The target is a bacterial protein of the SMI1/KNR4 family, and the sequence used here may represent a single domain of it.

Target sequence: MIPTYWRNFITVNDIIGCDFEVSEEDDLSQLGADMRIMSIEQCISEATECYPGIVALKEGYVPVAMCLAGSGDYYYIKTTEGENGSLYRVYHDAVDGNHIASSGIEKVLNRYVSLL

The binder is a nanobody, numbered sequentially along its chain rather than by an antibody scheme.

Starting sequence: QVQLQESGGGLVQAGGSLRLSCAASGNTSSIYIMGWYRQAPGKERELVASININRIKLYADSVKGRFTISRDNAKNTVYLQMNSLKPEDTAVYYCAAAVTPEGGPFPRNPSAMPYWGQGTQVTVSS

Predicted starting complex, target first:
């Protein structure tokens, strides 16, 4: 569910609970991102107990950071992209039936490792 | 090698502001991340804020919303704007830098930072 490469990334770097800020200029979606890295337990809870996480998981998106702006638009990785994958924003209201609407996902960083 | 020089520390009353500067010299093109740490008497040195070459910023929870880190690439200088200062912010503030490749050890652990400045005292009176 939560890939080993992500688990290693957050534990080796000791970033669980750390707050990262991506400016509007550097966020590919141009909204700016203000996030806190979630623990594995939090990621699992968000993916299995919350929308849009429940639906996003079926499409290979797993939540990895909470939104600090209060919108509920959490940050995700796509597991099919692997260790060099992008960081995404998934809007809290992105679910369209059994799918995540294309307008409900935006790329924030080309590679999530750029946070470090 | 990289050399770091802090400036801007001093005495200020609670609620006041200070701006710290850290100028880097030497082989600065290899710097991947720079950050500010602080150490109060009897306490361990702790990360305050960092900024990497992608301009992604990290803040300690205790300073978020009050402190802002920024970088002037033309001057190889990193700044820490400290607003709404509290007596608890009293410490020696250190600039640090690393050339660690992307995805390497994160600067939350001070031992990951090979280059350090000499420190600048910040004192916030109540």

The site on the target centres on a strand running from Cys18 to Val22 and on the chain's last residues, Ser114, Leu115 and Leu116. Asn13, Ile15 and Leu109 flank it, along with the acidic Asp26 and Asp34.

All structures and binding outcomes below are computational estimates, and none has been measured. Each trial applies one or more swaps to the template, the best design so far.

## Trial 1: L58I

L58I alters a CDR2 leucine that rests against the target's Cys18 and Phe20. Following this swap, the target is predicted to be bound about as well as by the template, which is retained. Isoleucine keeps the contact with Phe20 but not Cys18, so a similarly sized aliphatic side chain appears sufficient.

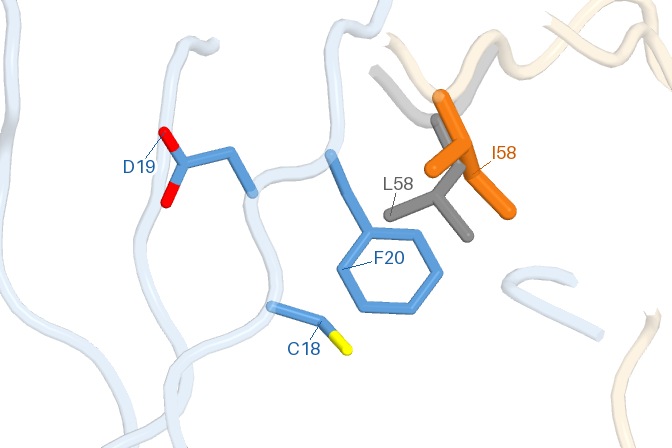
L58I beside the target's Cys18, Asp19 and Phe20, with the old side chain gray, the new one orange and target residues blue. Throughout, dashed lines are the polar contacts of just the one model drawn; the text goes by what most predictions agree on, which may be fewer bonds.

## Trial 2: N109P

N109P replaces a CDR3 asparagine that has no steady contact with the target. As a result, predicted affinity increases greatly, and this design becomes the template. Proline makes no steady contact either. Elsewhere, the binder's Asn54 gains packing and a hydrogen bond with the target's Ser114, while its Ile56 and Leu58 shed some contacts. Proline restricts backbone rotation and may hold CDR3 in a favorable shape.

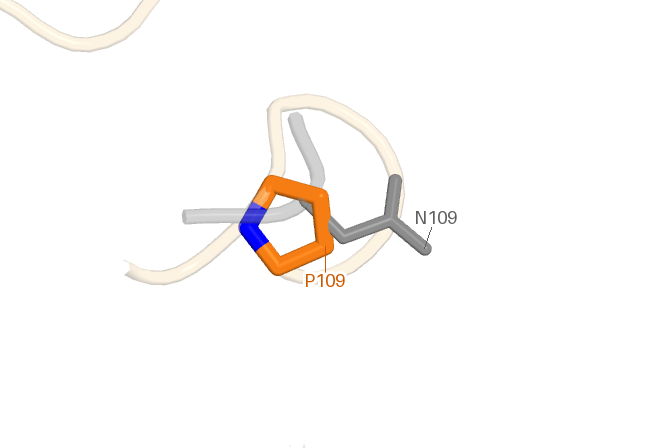
N109P, with the old binder laid onto the new pose and no target residue close enough to draw.

## Trial 3: L58A and P107L

L58A shortens the leucine lying against the target's Phe20, and P107L replaces a CDR3 proline that grazes its Cys18. Modelled binding goes down sharply. The pose shifts, with Ala58 still on Phe20, Leu107 brushing the target's Asn13, and the binder's Ile56 leaving Phe20. Lost hydrophobic bulk and a looser loop could both contribute, but this trial cannot separate them.

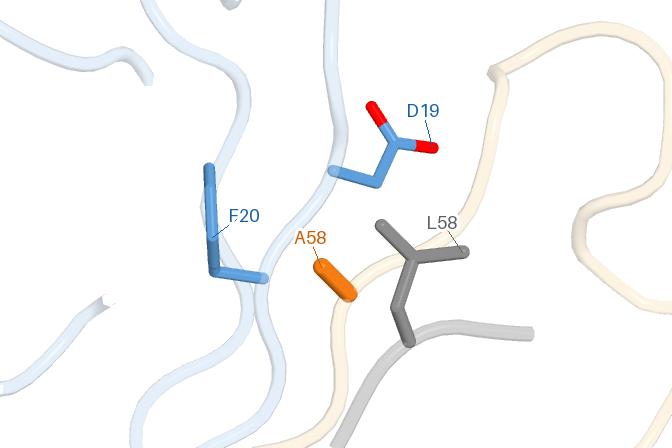
L58A with the target's Asp19 and Phe20.

## Trial 4: R55Y

R55Y removes a CDR2 arginine that lies against the target's Asp26 and forms a salt bridge with it. Following the swap, the target is expected to be bound less well than by the template. Tyrosine preserves the packing but is uncharged, so the missing salt bridge is the likely cost.

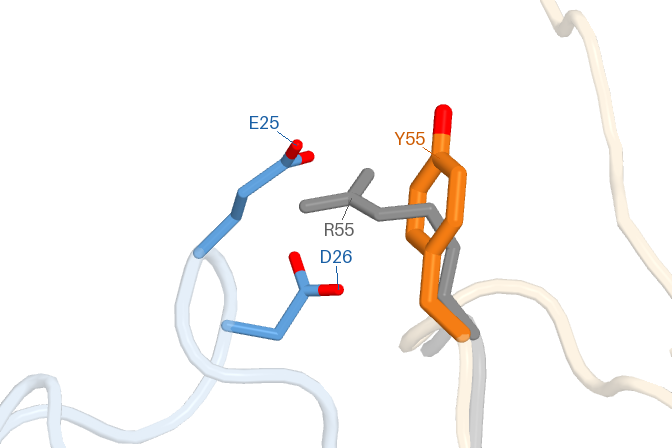
R55Y with the target's Glu25 and Asp26.

## Trial 5: L58A

L58A, now on its own, trims the side chain that meets the target's Phe20. Computed affinity decreases steeply as a result. The model no longer places the binder with confidence, so no new contacts can be described. A methyl group is probably too small to support this hydrophobic patch.

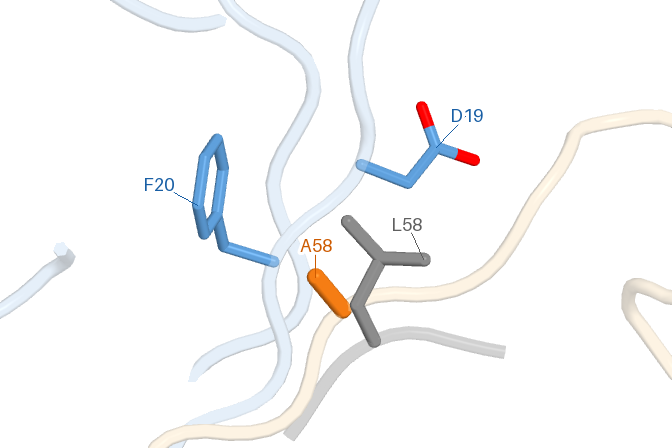
L58A alongside the target's Asp19 and Phe20.

## Trial 6: Y32H

Y32H changes a CDR1 tyrosine that leans on the target's Leu116. Predicted binding goes up, and the swap joins N109P in the template. Histidine replaces that packing with a hydrogen bond to the backbone of Leu116. Its smaller, polar ring may be better placed to meet the end of the target chain.

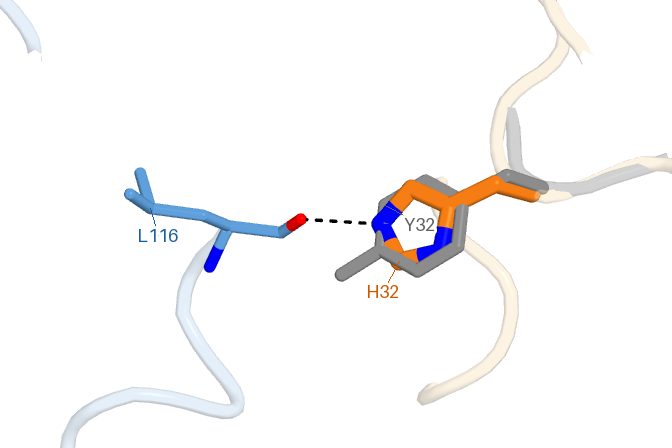
Y32H with the target's Leu116.

## Trial 7: L58A and F106V

L58A again shortens the leucine on the target's Phe20. F106V replaces a CDR3 phenylalanine that contacts the target's Ile15 and Leu116 and shares a backbone hydrogen bond with its Asn13. Following both swaps, the target is predicted to be bound far less well than by the template. Ala58 only grazes Asp19, while Val106 keeps Asn13 and Ile15 but exchanges Leu116 for Phe20. Both swaps remove nonpolar bulk, which plausibly leaves the interface underfilled.

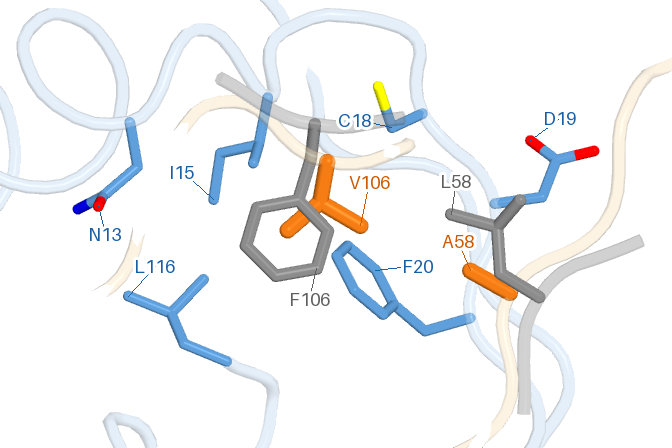
F106V and L58A with the target's Asn13, Ile15, Cys18, Asp19, Phe20 and Leu116.

## Trial 8: F106V

F106V alone removes the ring spanning the target's Ile15 and Leu116. As a result, modelled affinity decreases greatly. Valine again touches Ile15 and Phe20 and keeps the backbone bond to Asn13, but cannot reach Leu116. A new hydrogen bond from the binder's Asn52 to Leu116 does not compensate, suggesting that the ring's reach matters.

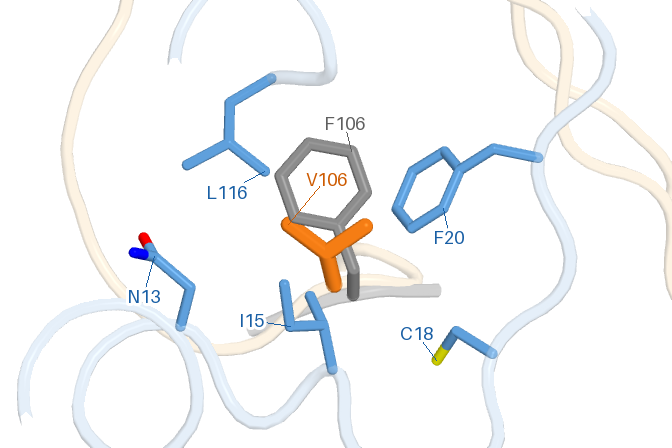
F106V with the target's Asn13, Ile15, Cys18, Phe20 and Leu116.

## Trial 9: R55G and F106V

R55G removes the side chain paired with the target's Asp26, while F106V removes the ring on its Ile15 and Leu116. Expected binding goes down. Gly55 scarcely meets Glu21 and Asp26, and Val106 sits as before. The lost salt bridge and packing may account for the decline, but the contacts do not explain why it is milder than with F106V alone.

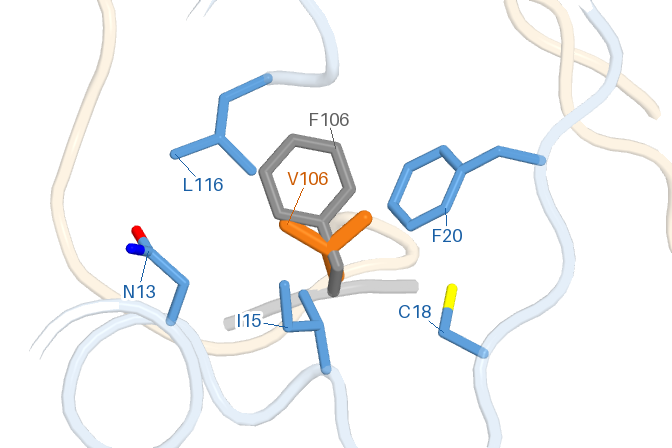
F106V amid the target's Asn13, Ile15, Cys18, Phe20 and Leu116.

## Trial 10: Y59I

Y59I replaces a CDR2 tyrosine that only brushes the target's Glu21. Following this swap, the target is predicted to be bound more weakly than by the template. Isoleucine lies just within reach of Asp19 and Glu21. Such faint contacts explain little, though tyrosine may help support the binder's own strand.

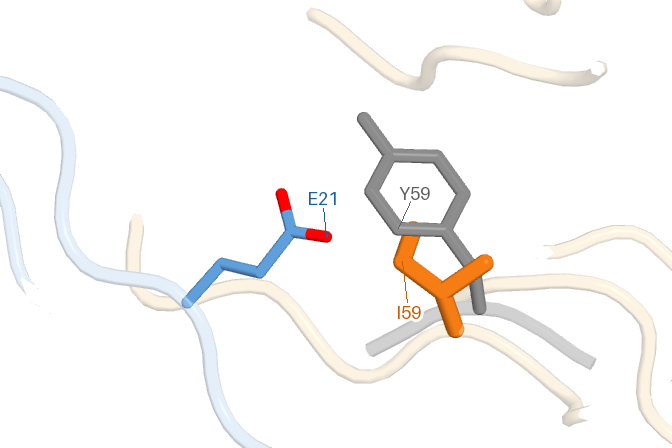
Y59I with the target's Glu21.

## Trial 11: P107A

P107A changes the proline in marginal contact with the target's Cys18. Computed affinity decreases sharply as a result. Alanine grazes Asn13, and the neighboring binder residue Phe106 loses its backbone bond to Asn13 and its contact with Ile15. The proline probably serves to position that phenylalanine.

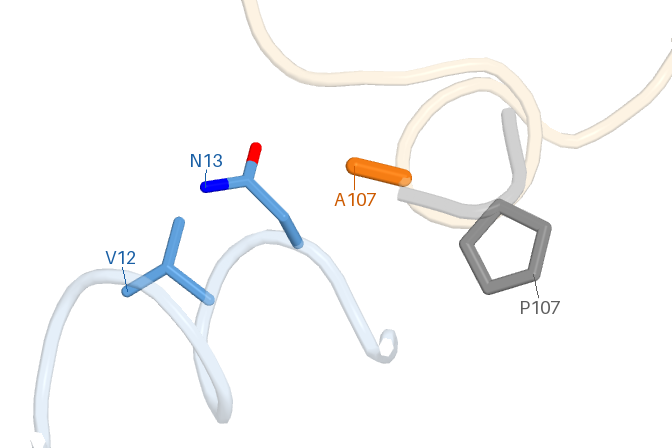
P107A near the target's Val12 and Asn13, with the old binder laid onto the new pose.

## Trial 12: R108L

R108L replaces a CDR3 arginine that has no steady target contact in the template. Predicted binding goes down steeply. Leucine is likewise out of contact, and the binder's Phe106 loses its backbone bond to the target's Asn13. Arginine may shape the loop or complement the acidic target, but the contacts leave the size of the loss unexplained.

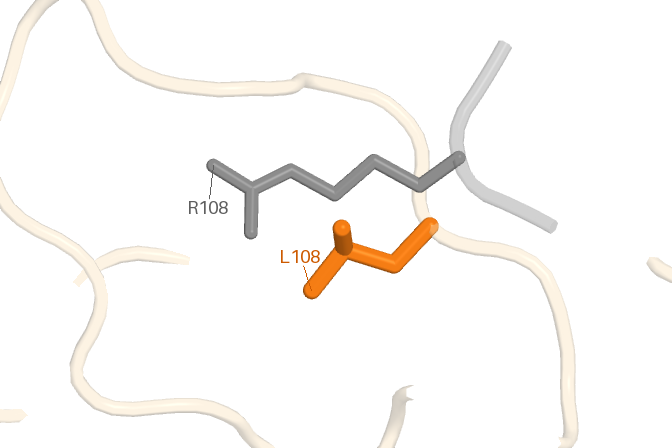
R108L, with no target residue close enough to draw.

## Trial 13: L58F

L58F enlarges the side chain resting on the target's Phe20. Following this swap, the target is expected to be bound less well than by the template. The new ring misses Phe20 and merely skims Asp19. Since alanine is also disfavored and isoleucine tolerated, the position seems to suit a medium-sized aliphatic residue.

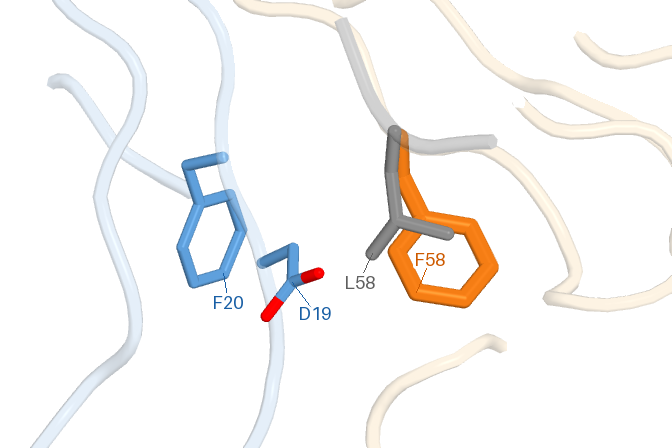
L58F with the target's Asp19 and Phe20.

## Trial 14: I33L

I33L alters a CDR1 isoleucine with no steady target contact. Modelled affinity roughly holds, and the template is unchanged. Leucine also stays clear of the target, consistent with a conservative swap outside the contact surface.

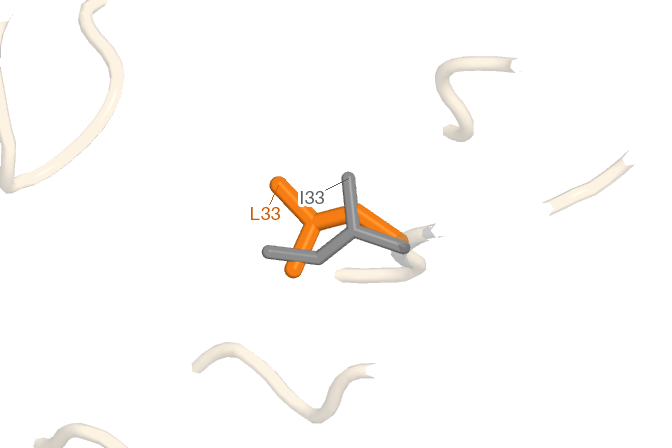
I33L, with no target residue near enough to show.

## Trial 15: P109H

P109H replaces the proline introduced earlier, which does not steadily touch the target. Predicted binding goes down. Histidine makes no steady contact, and the binder's Asn54 and Phe106 lose, respectively, packing on Ser114 and the bond to Asn13, although Asn52 and Ile56 gain contacts. With both asparagine and histidine trailing proline, backbone restraint remains the likeliest explanation.

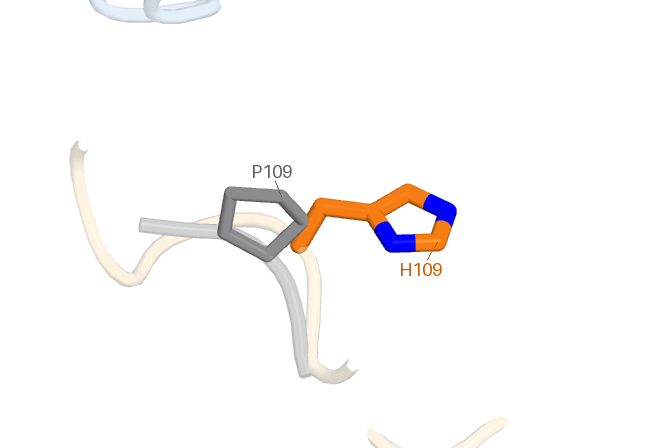
P109H, with the old binder laid onto the new pose and no target residue within drawing range.

## Trial 16: I33L and G104V

I33L is combined with G104V in CDR3, and neither original residue steadily touches the target. Following these swaps, the target is predicted to be bound better than by the template, and both are kept. Neither new residue makes steady contact, but the binder's Phe106 gains packing on Phe20 while losing its backbone bond to Asn13. I33L alone is about neutral, which points to valine restraining the loop, although G104V is untested alone and the swaps may cooperate.

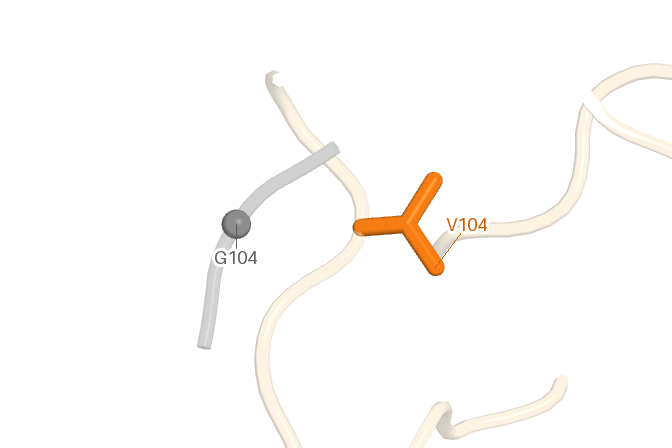
G104V, with no target residue close enough to draw.

## What the target asks of a binder

The best design carries Y32H, I33L, G104V and N109P. It has a confidently modelled interface and is predicted to bind far better than the starting nanobody.

Final sequence: QVQLQESGGGLVQAGGSLRLSCAASGNTSSIHLMGWYRQAPGKERELVASININRIKLYADSVKGRFTISRDNAKNTVYLQMNSLKPEDTAVYYCAAAVTPEGVPFPRPPSAMPYWGQGTQVTVSS

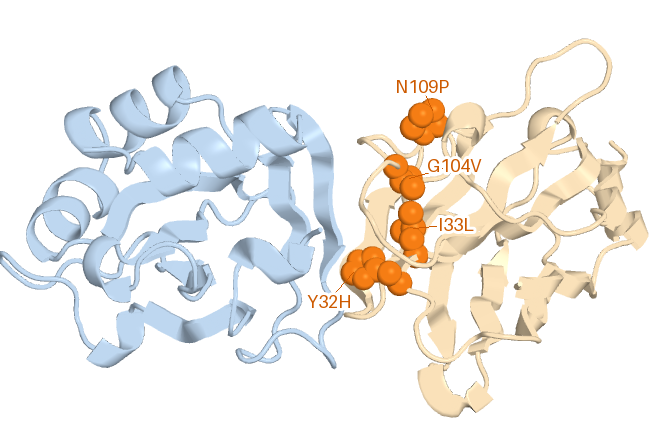
The final complex, with the target pale blue, the binder pale orange and side chains that differ from the start as orange spheres.

The predictions favor a hydrophobic centre. The binder's Phe106 spans the target's Ile15, Phe20 and Leu116, and its Ile56 covers Phe20, Val22, Leu109 and Leu115. Binder position 58 is best filled by leucine or isoleucine, even though Leu58 is not among the final model's main contacts.

Around this centre, the models favor hydrogen-bonding side chains facing the target's terminal backbone, supplied by the binder's His32, Asn52, Asn54 and Arg108. Its Lys57 pairs backbone to backbone with Glu21. Positive charges meet the acidic rim, with Arg55 bridging to Asp26 and Lys64 to Asp19 and Asp34. Of these polar positions, only 32, 55 and 108 are tested by swaps.

Finally, the predictions favor a restrained CDR3, with prolines at 107 and 109 and probably valine at 104. They argue against shrinking Phe106, placing alanine or phenylalanine at 58, removing either Arg55 or Arg108, or exchanging Tyr59 for isoleucine. A residue that hardly touches this target is not necessarily free to change.